Client: The target is a Suillus No apical meristem-associated C-terminal domain-containing protein, possibly one domain of it: MTNTSSDSFISPTPQTSLPTSTEGSKKKKAKLDVQEQVAKVNDEIESIQSSAVSCHEVKHQHFFVKLDAKSDYHRDAKKYEWLRDTRAHKSSQAAINHQHHQEILDKEAETLRLKIQFHQMMQGSKPPALHVE
The starting binder has 89 residues: SDEEILDESLITLQDMFIELLRIIIEAVSSPAKLKKAQKKAAKAFKKIKKKIKDLKKLLKRIKRINKRQNKIYDTLIDEAEEEEAAANN

The two are predicted to dock like this:
Amino acid sequence: MTNTSSDSFISPTPQTSLPTSTEGSKKKKAKLDVQEQVAKVNDEIESIQSSAVSCHEVKHQHFFVKLDAKSDYHRDAKKYEWLRDTRAHKSSQAAINHQHHQEILDKEAETLRLKIQFHQMMQGSKPPALHVE
Amino acid sequence: SDEEILDESLITLQDMFIELLRIIIEAVSSPAKLKKAQKKAAKAFKKIKKKIKDLKKLLKRIKRINKRQNKIYDTLIDEAEEEEAAANN
């Protein structure tokens, strides 16, 4: 196991070194920059995932709730065609969403595993060999 | 459809992030591979940032379309409720 980048002295303790005007800290800053970039990307991915869930919920709830309550009002051929086409699309999407859900669960489990490993490697308190994966 | 593209793109983005984490973990674990891994990580960060930007644009478009559909749906419901009230049953 390599200790040069593994963090017990370098990665998580900028708490003492943030006086900042030192150019001699370039190598430490490069490591912190990677941690910050990973965290930033992770935050953006989670934000995008939340927005996507919200978009799906809005569409699903609108069609399911309102369409159930108001679909009896098929008074206009154009209105009926639009509602019919939307329902057909939603039914097709339900099958695709189930398949994507299985893939998402697998990827989330792997992501969590890697995030834990990454976090342990970047913390100074990580046991070098005690918590072997 | 835009929703299908969104879902596939989210899976792709997750795969890109998984690969980034693997590259970084390998670099920290194996100093002999550090330089190659740093180059791979830089490329992975660029690809991820571009994919995120594209996904944000797609989400904005989907939200605009959802708003338009909501207005259309609300109008249709209002018209149906008016017709039902006029029929007095």
How does it sit?

Consultant: Two binder helices lie along helical stretches of the target. The first, including residues 3 to 28, touches both target Val34 to Lys59 and Gln93 to Met121. The second, including residues 38 to 80, follows target Gln37 to Lys66. All structures and outcomes here are computed predictions, not measurements.

Client: The first candidate is E8D+Y73F. Binder Glu8 grazes target His100, and Tyr73 rests on target Lys66. How does it compare with the start, our parent sequence?

Consultant: Predicted binding is comparable, so the parent stays. Phe73 adds target His62 and Val65, and its missing hydroxyl seems dispensable.

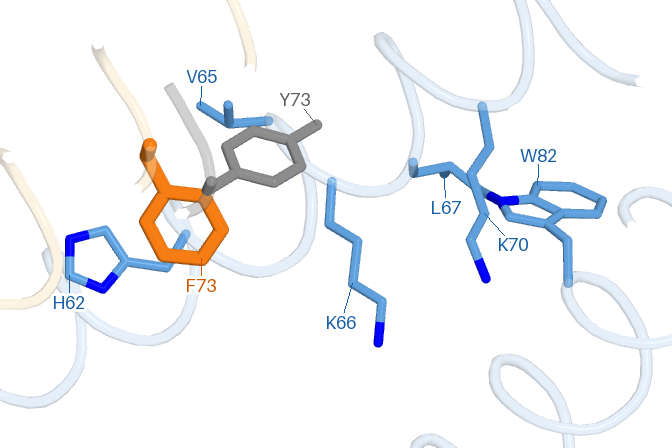
Y73F near target His62, Val65 and Lys66, with the old side chain gray, the new orange and target residues blue. Each close-up shows one of several predicted models, with close polar atoms joined by dashes; the text counts only contacts that most of the models share.

Client: Binder Ile24 touches target Val34 and Phe118; Ile25 touches target Leu114, Gln117 and Met121; Glu79 has no steady partner. Is binding lost with I24L+I25L+E79R?

Consultant: No, it is predicted to hold, without gain. Leu25 trades target Met121 for Phe118. This greasy patch apparently accepts either isomer.

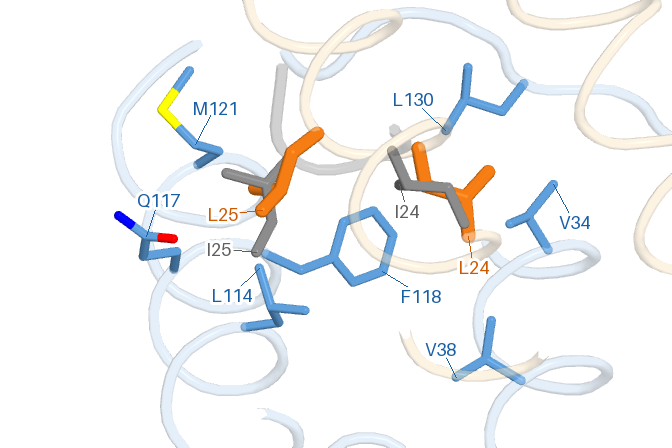
I24L and I25L near target Val34, Leu114, Phe118 and Met121.

Client: Binder Leu10 skims target Ile48, Gln49 and Ala52; Asp74 forms a salt bridge with target Lys66. Is L10K+D74N a poorer binder?

Consultant: Yes, poorer in the prediction. The bridge disappears, and Lys10 lies against target Ala52, probably an uncomfortable place for a charge.

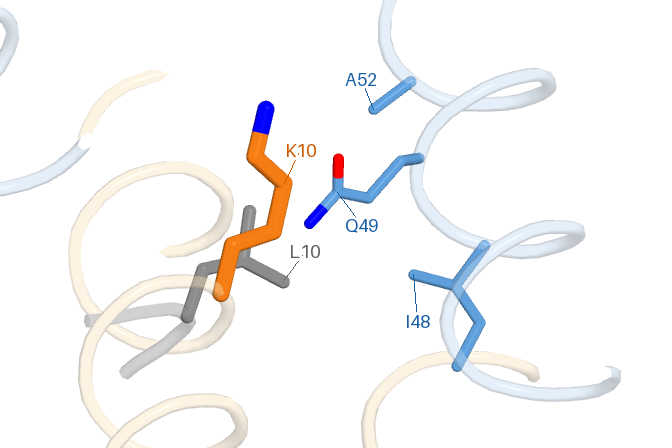
L10K near target Ile48, Gln49 and Ala52.

Client: Binder Ile48 contacts target Val41; Lys56 pairs with target Glu44 and touches target Ile48. Is I48R+K56E bad news?

Consultant: Very bad, as modelled: no reliable complex emerges. Arginine may disrupt hydrophobic packing, and Glu56 may repel target Glu44.

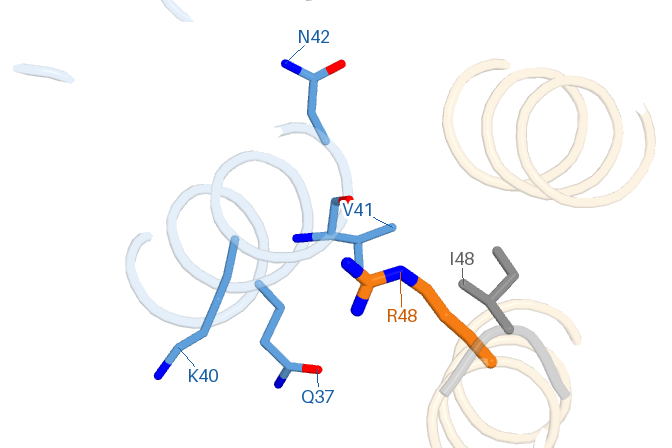
I48R laid onto the parent's pose, near target Gln37, Lys40 and Val41.

Client: Binder Gln14 hydrogen-bonds to target Gln49 and Thr111; Phe45 covers target Gln37, Val38 and Val41; Ala80 is free. Which way does Q14E+F45H+A80H move binding?

Consultant: Downward, by prediction. Glu14 keeps those bonds and His80 bonds to target Asp72's backbone, but His45 scarcely reaches the target. Lost hydrophobic cover is plausibly the cost.

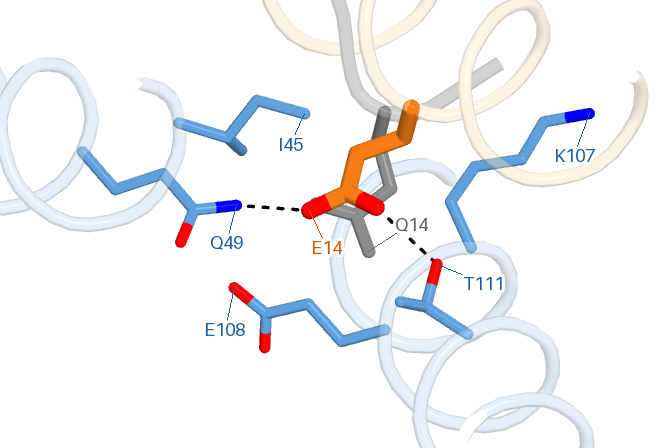
Q14E near target Gln49, Lys107 and Thr111.

Client: Binder Leu13 touches target Ile45, Phe45 covers those valines, and Ile77 touches target Lys66. How does L13D+F45Y+I77L compare?

Consultant: Predicted binding is far worse, with no trustworthy pose. Burying aspartate against isoleucine is a likely problem, though the changes aren't separated.

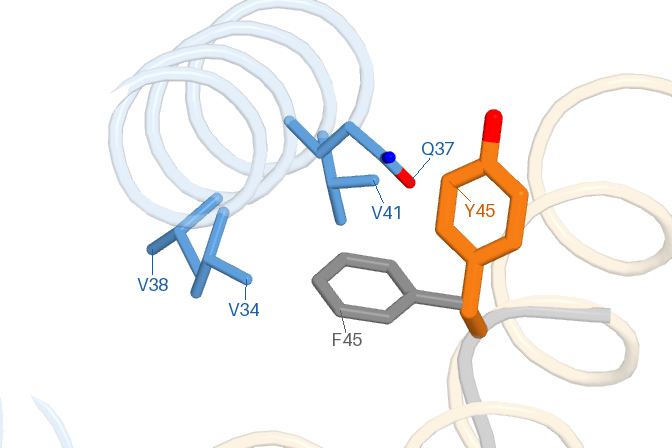
F45Y laid onto the parent's pose, near target Gln37, Val38 and Val41.

Client: Binder Glu4 hydrogen-bonds to target Gln93 and touches Ile96; binder Asn70 hydrogen-bonds to target His62. Is binding lost with E4N+N70Q?

Consultant: No, a gain is predicted, and this becomes the parent sequence. Both bonds persist, and Asn4 now lies against target His100. Binder Gln14 switches its bonding to target Ile104's backbone, suggesting that the first helix settles differently.

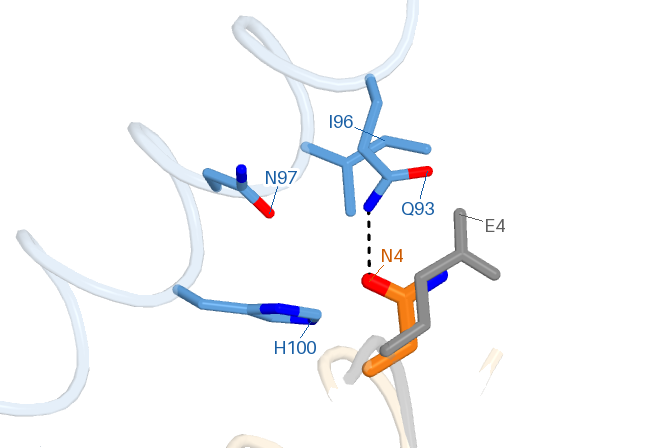
E4N near target Gln93, Ile96 and His100.

Client: Binder Asn66 now touches target Val58, and Gln70 bonds to target His62. Is N66D+Q70N a poorer binder?

Consultant: No, it is computed to be equivalent. Asp66 pairs with target Lys59, without evident benefit. Asn70 still bonds to His62, so either amide seems adequate.

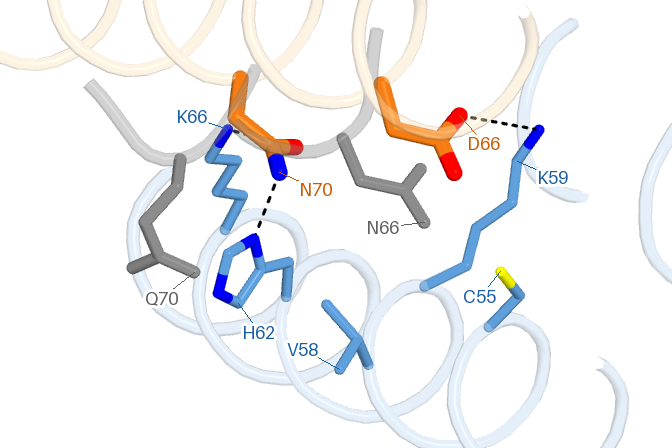
N66D and Q70N near target Val58, Lys59, His62 and Lys66.

Client: Binder Glu3 lies against target His56 and Lys59; Asp15 pairs with target Lys107. Is E3Q+D15W bad news?

Consultant: Yes, weaker binding is predicted. Gln3 bonds to His56, while Trp15 touches Lys107 without a salt bridge. Binder Gln14 loses its backbone bond, perhaps because the bulky ring shifts the helix.

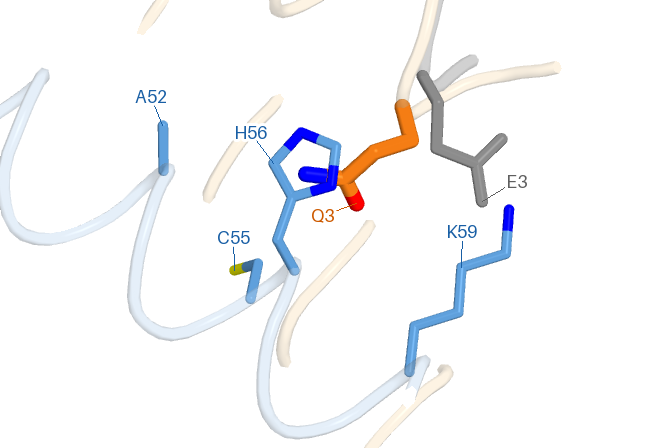
E3Q near target Cys55, His56 and Lys59.

Client: Binder Asn4 bonds to target Gln93, and Leu13 touches target Ile45. Which direction does N4L+L13Y take?

Consultant: Steeply downward, in the prediction. Leu4 meets target Ile96 but cannot form that hydrogen bond. Tyr13 reaches target Val41 and Ile45, possibly crowding out binder Phe17, which loses Ile45.

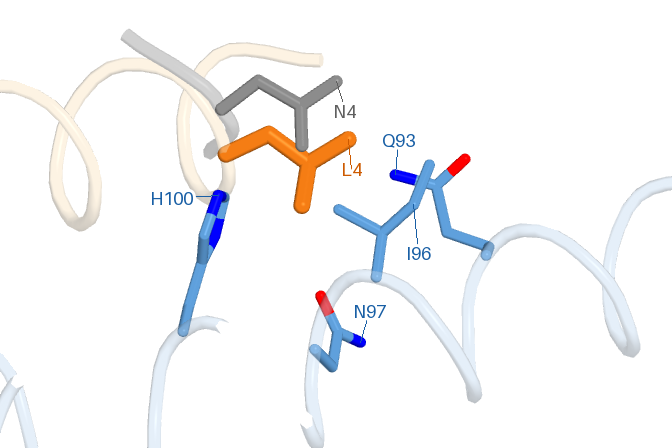
N4L near target Gln93, Ile96 and His100.

Client: Binder Asp15 pairs with target Lys107, and Gln70 bonds to target His62. How does D15S+Q70N compare?

Consultant: Modelled binding is comparable, leaving the parent unchanged. Ser15 hydrogen-bonds to Lys107, so a small polar group appears sufficient. Asn70 touches His62 without bonding.

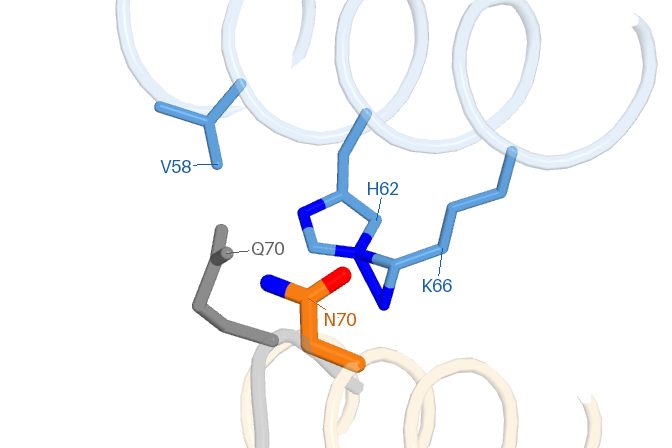
Q70N near target Val58, His62 and Lys66.

Client: Binder Leu6 touches target Ala52; Ile11 touches target His100, Glu103 and Ile104. Is binding lost with L6F+I11R?

Consultant: Yes, predicted binding falls sharply. Phe6 adds target Ile48, and Arg11 pairs with Glu103 but leaves Ile104. Binder Gln14's backbone bond goes too, so the larger side chains may unseat the helix.

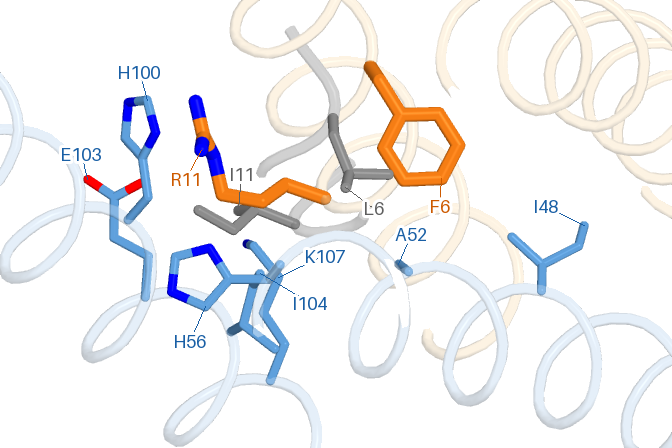
L6F and I11R near target Ile48, Ala52, Glu103 and Ile104.

Client: Binder Ala41 is free, Asn66 touches target Val58, and Gln69 bonds to target Lys59. Is A41D+N66D+Q69F a poorer binder?

Consultant: No, equivalent by prediction. Asp66 only brushes the target, and Asp41 and Phe69 have no steady partners. These polar contacts apparently contribute little.

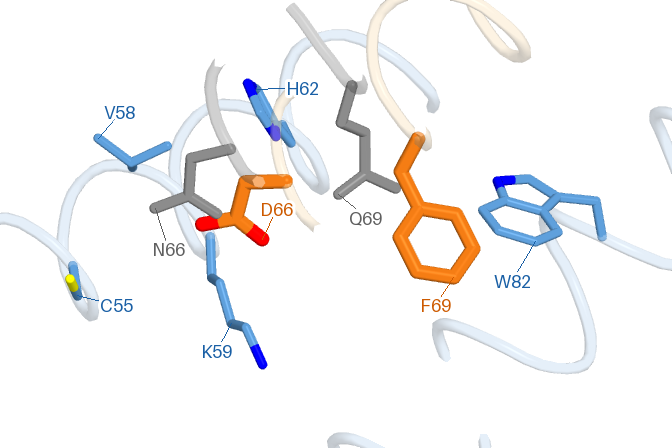
N66D and Q69F near target Val58, Lys59 and His62.

Client: Binder Asn4 bonds to target Gln93; Ile11 touches target His100, Glu103 and Ile104; Ile25 touches target Leu114, Gln117 and Met121. Is N4H+I11Y+I25V bad news?

Consultant: Yes, binding is expected to weaken. His4 loses contact, Tyr11 keeps only Ile104, and the shorter Val25 misses Leu114. Any of these losses could contribute.

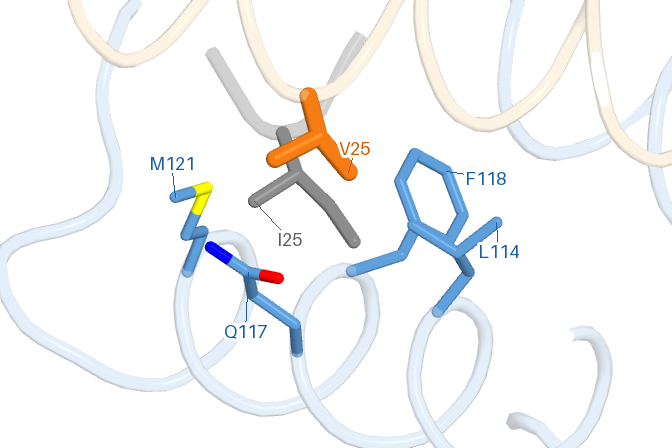
I25V near target Leu114, Gln117 and Met121.

Client: Binder Glu3 touches target His56 and Lys59; Ile24 touches target Val34, Phe118 and Leu130; Gln38 bonds to target Ala129's backbone. Which way does E3M+I24L+Q38D go?

Consultant: Upward: predicted binding improves, making this the parent sequence. Met3 adds target Cys55, Leu24 keeps Val34 and Phe118, and Asp38 loses contact. Methionine's flexible, nonpolar chain may suit that spot, though no candidate isolates it.

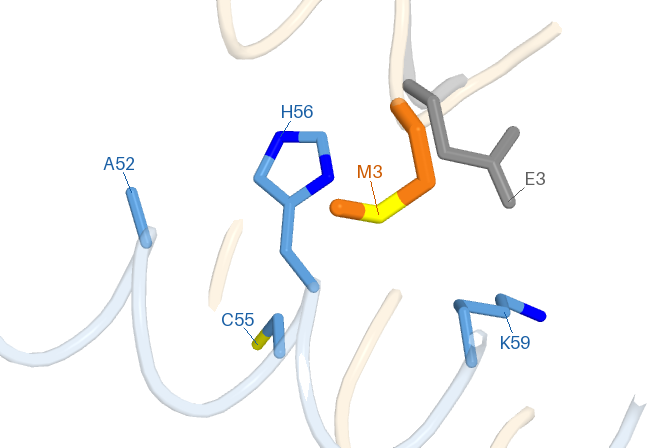
E3M near target Cys55, His56 and Lys59.

Client: Binder Asp7 bonds to target His56 and His100; Phe17 nestles among target Val38, Val41, Asn42, Ile45 and Thr111. How does D7K+F17Y compare?

Consultant: It is predicted to bind worse. Lys7 loses both bonds, and Tyr17 trades Val38 for target Lys115. The broken link between the histidines or the added hydroxyl could be responsible.

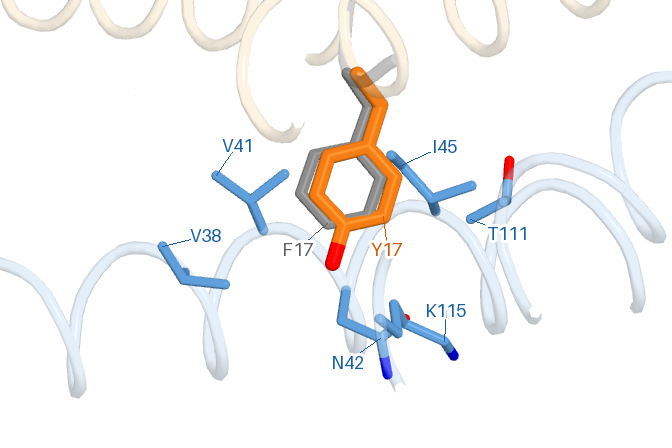
F17Y near target Val38, Val41, Ile45 and Lys115.

Client: Binder Leu10 touches target Gln49 and Ile104, Leu13 touches target Ile45, and Ile52 touches target Glu44 and Ile48. Is binding lost with L10M+L13F+I52R?

Consultant: Yes, the predicted decline is large. Met10 and Phe13 both reach target Ile48, while Arg52 leaves it and Met10 leaves Ile104. This hydrophobic stretch probably tolerates bulk and charge poorly.

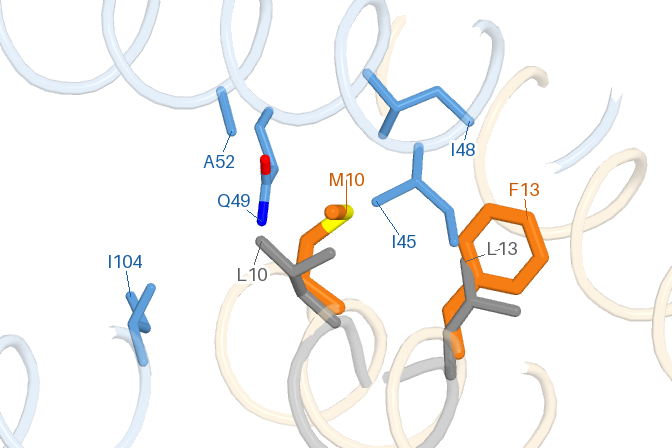
L10M and L13F near target Ile45, Ile48, Gln49 and Ile104.

Client: Binder Asp7 links target His56 and His100, Phe45 covers target Val38 and Val41, and Glu79 grazes target Tyr73. Is D7E+F45Y+E79D a poorer binder?

Consultant: Yes, as modelled. Glu7 swaps His56 for target Asn97, Tyr45 loses Val38, and Asp79 is free. Length may matter at position 7, and a nonpolar ring at 45.

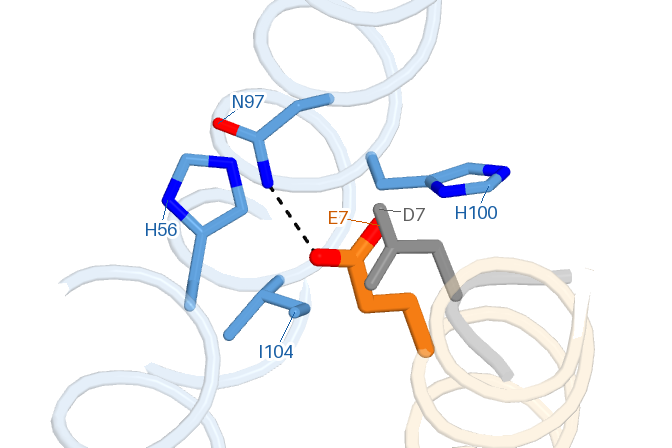
D7E near target His56, Asn97 and His100.

Client: Binder Leu24 touches target Val34 and Phe118; Tyr73 touches target His62, Val65 and Lys66. Is L24P+Y73E bad news?

Consultant: Yes, predicted binding drops. Pro24 keeps only Phe118, and Glu73 only Lys66. Proline likely distorts the helix, as neighbouring binder Ile25 also loses contacts.

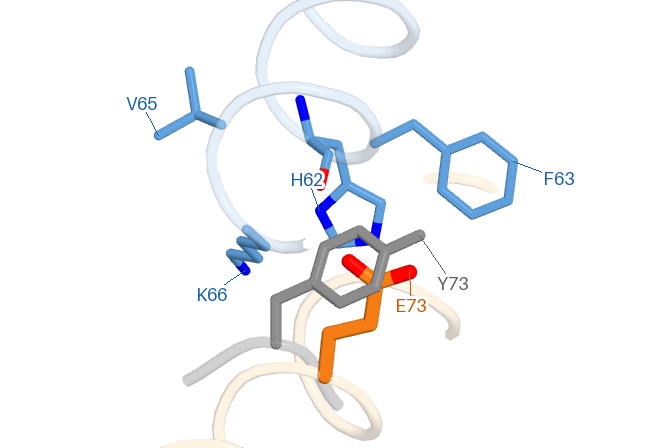
Y73E near target His62, Val65 and Lys66.

Client: Which design is best overall?

Consultant: The one carrying E3M+E4N+I24L+Q38D+N70Q, which has a confidently modelled interface and is predicted to bind far better than the start: SDMNILDESLITLQDMFIELLRILIEAVSSPAKLKKADKKAAKAFKKIKKKIKDLKKLLKRIKRINKRQQKIYDTLIDEAEEEEAAANN

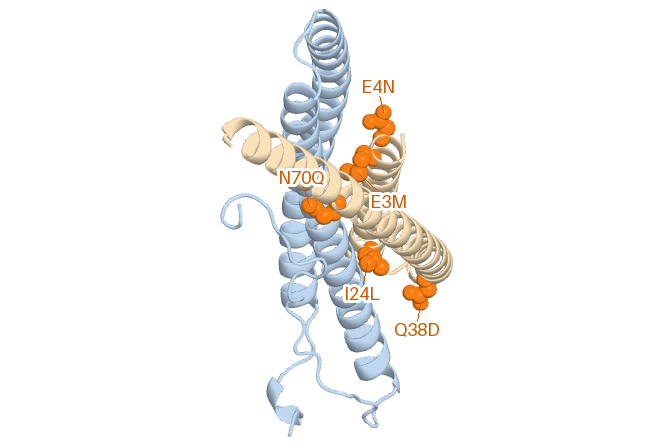
The final complex, with the target pale blue, the binder pale orange and side chains differing from the start as orange spheres.

Client: What does this target want from a binder?

Consultant: The predictions favor a long hydrophobic face, though grouped changes leave individual roles uncertain. That means aliphatic side chains at binder positions 6, 10, 11, 13, 48 and 52, against target Val41, Ile45, Ile48, Ala52 and Ile104. Phenylalanine suits 17 and 45, over target Val38 and Val41, and leucine or isoleucine suits 24 and 25, by target Phe118. Methionine fits at 3, and an aromatic ring at 73.

They also favor precise polar contacts: binder Asn4 with target Gln93, Asp7 with target His56 and His100, Gln14 with target Ile104's backbone, and Lys56 with target Glu44. Binder positions 15, 66 and 70 accept modest polar swaps. They disfavor charge or extra bulk within the hydrophobic face, hydroxyls on its phenylalanines, and proline in the first helix.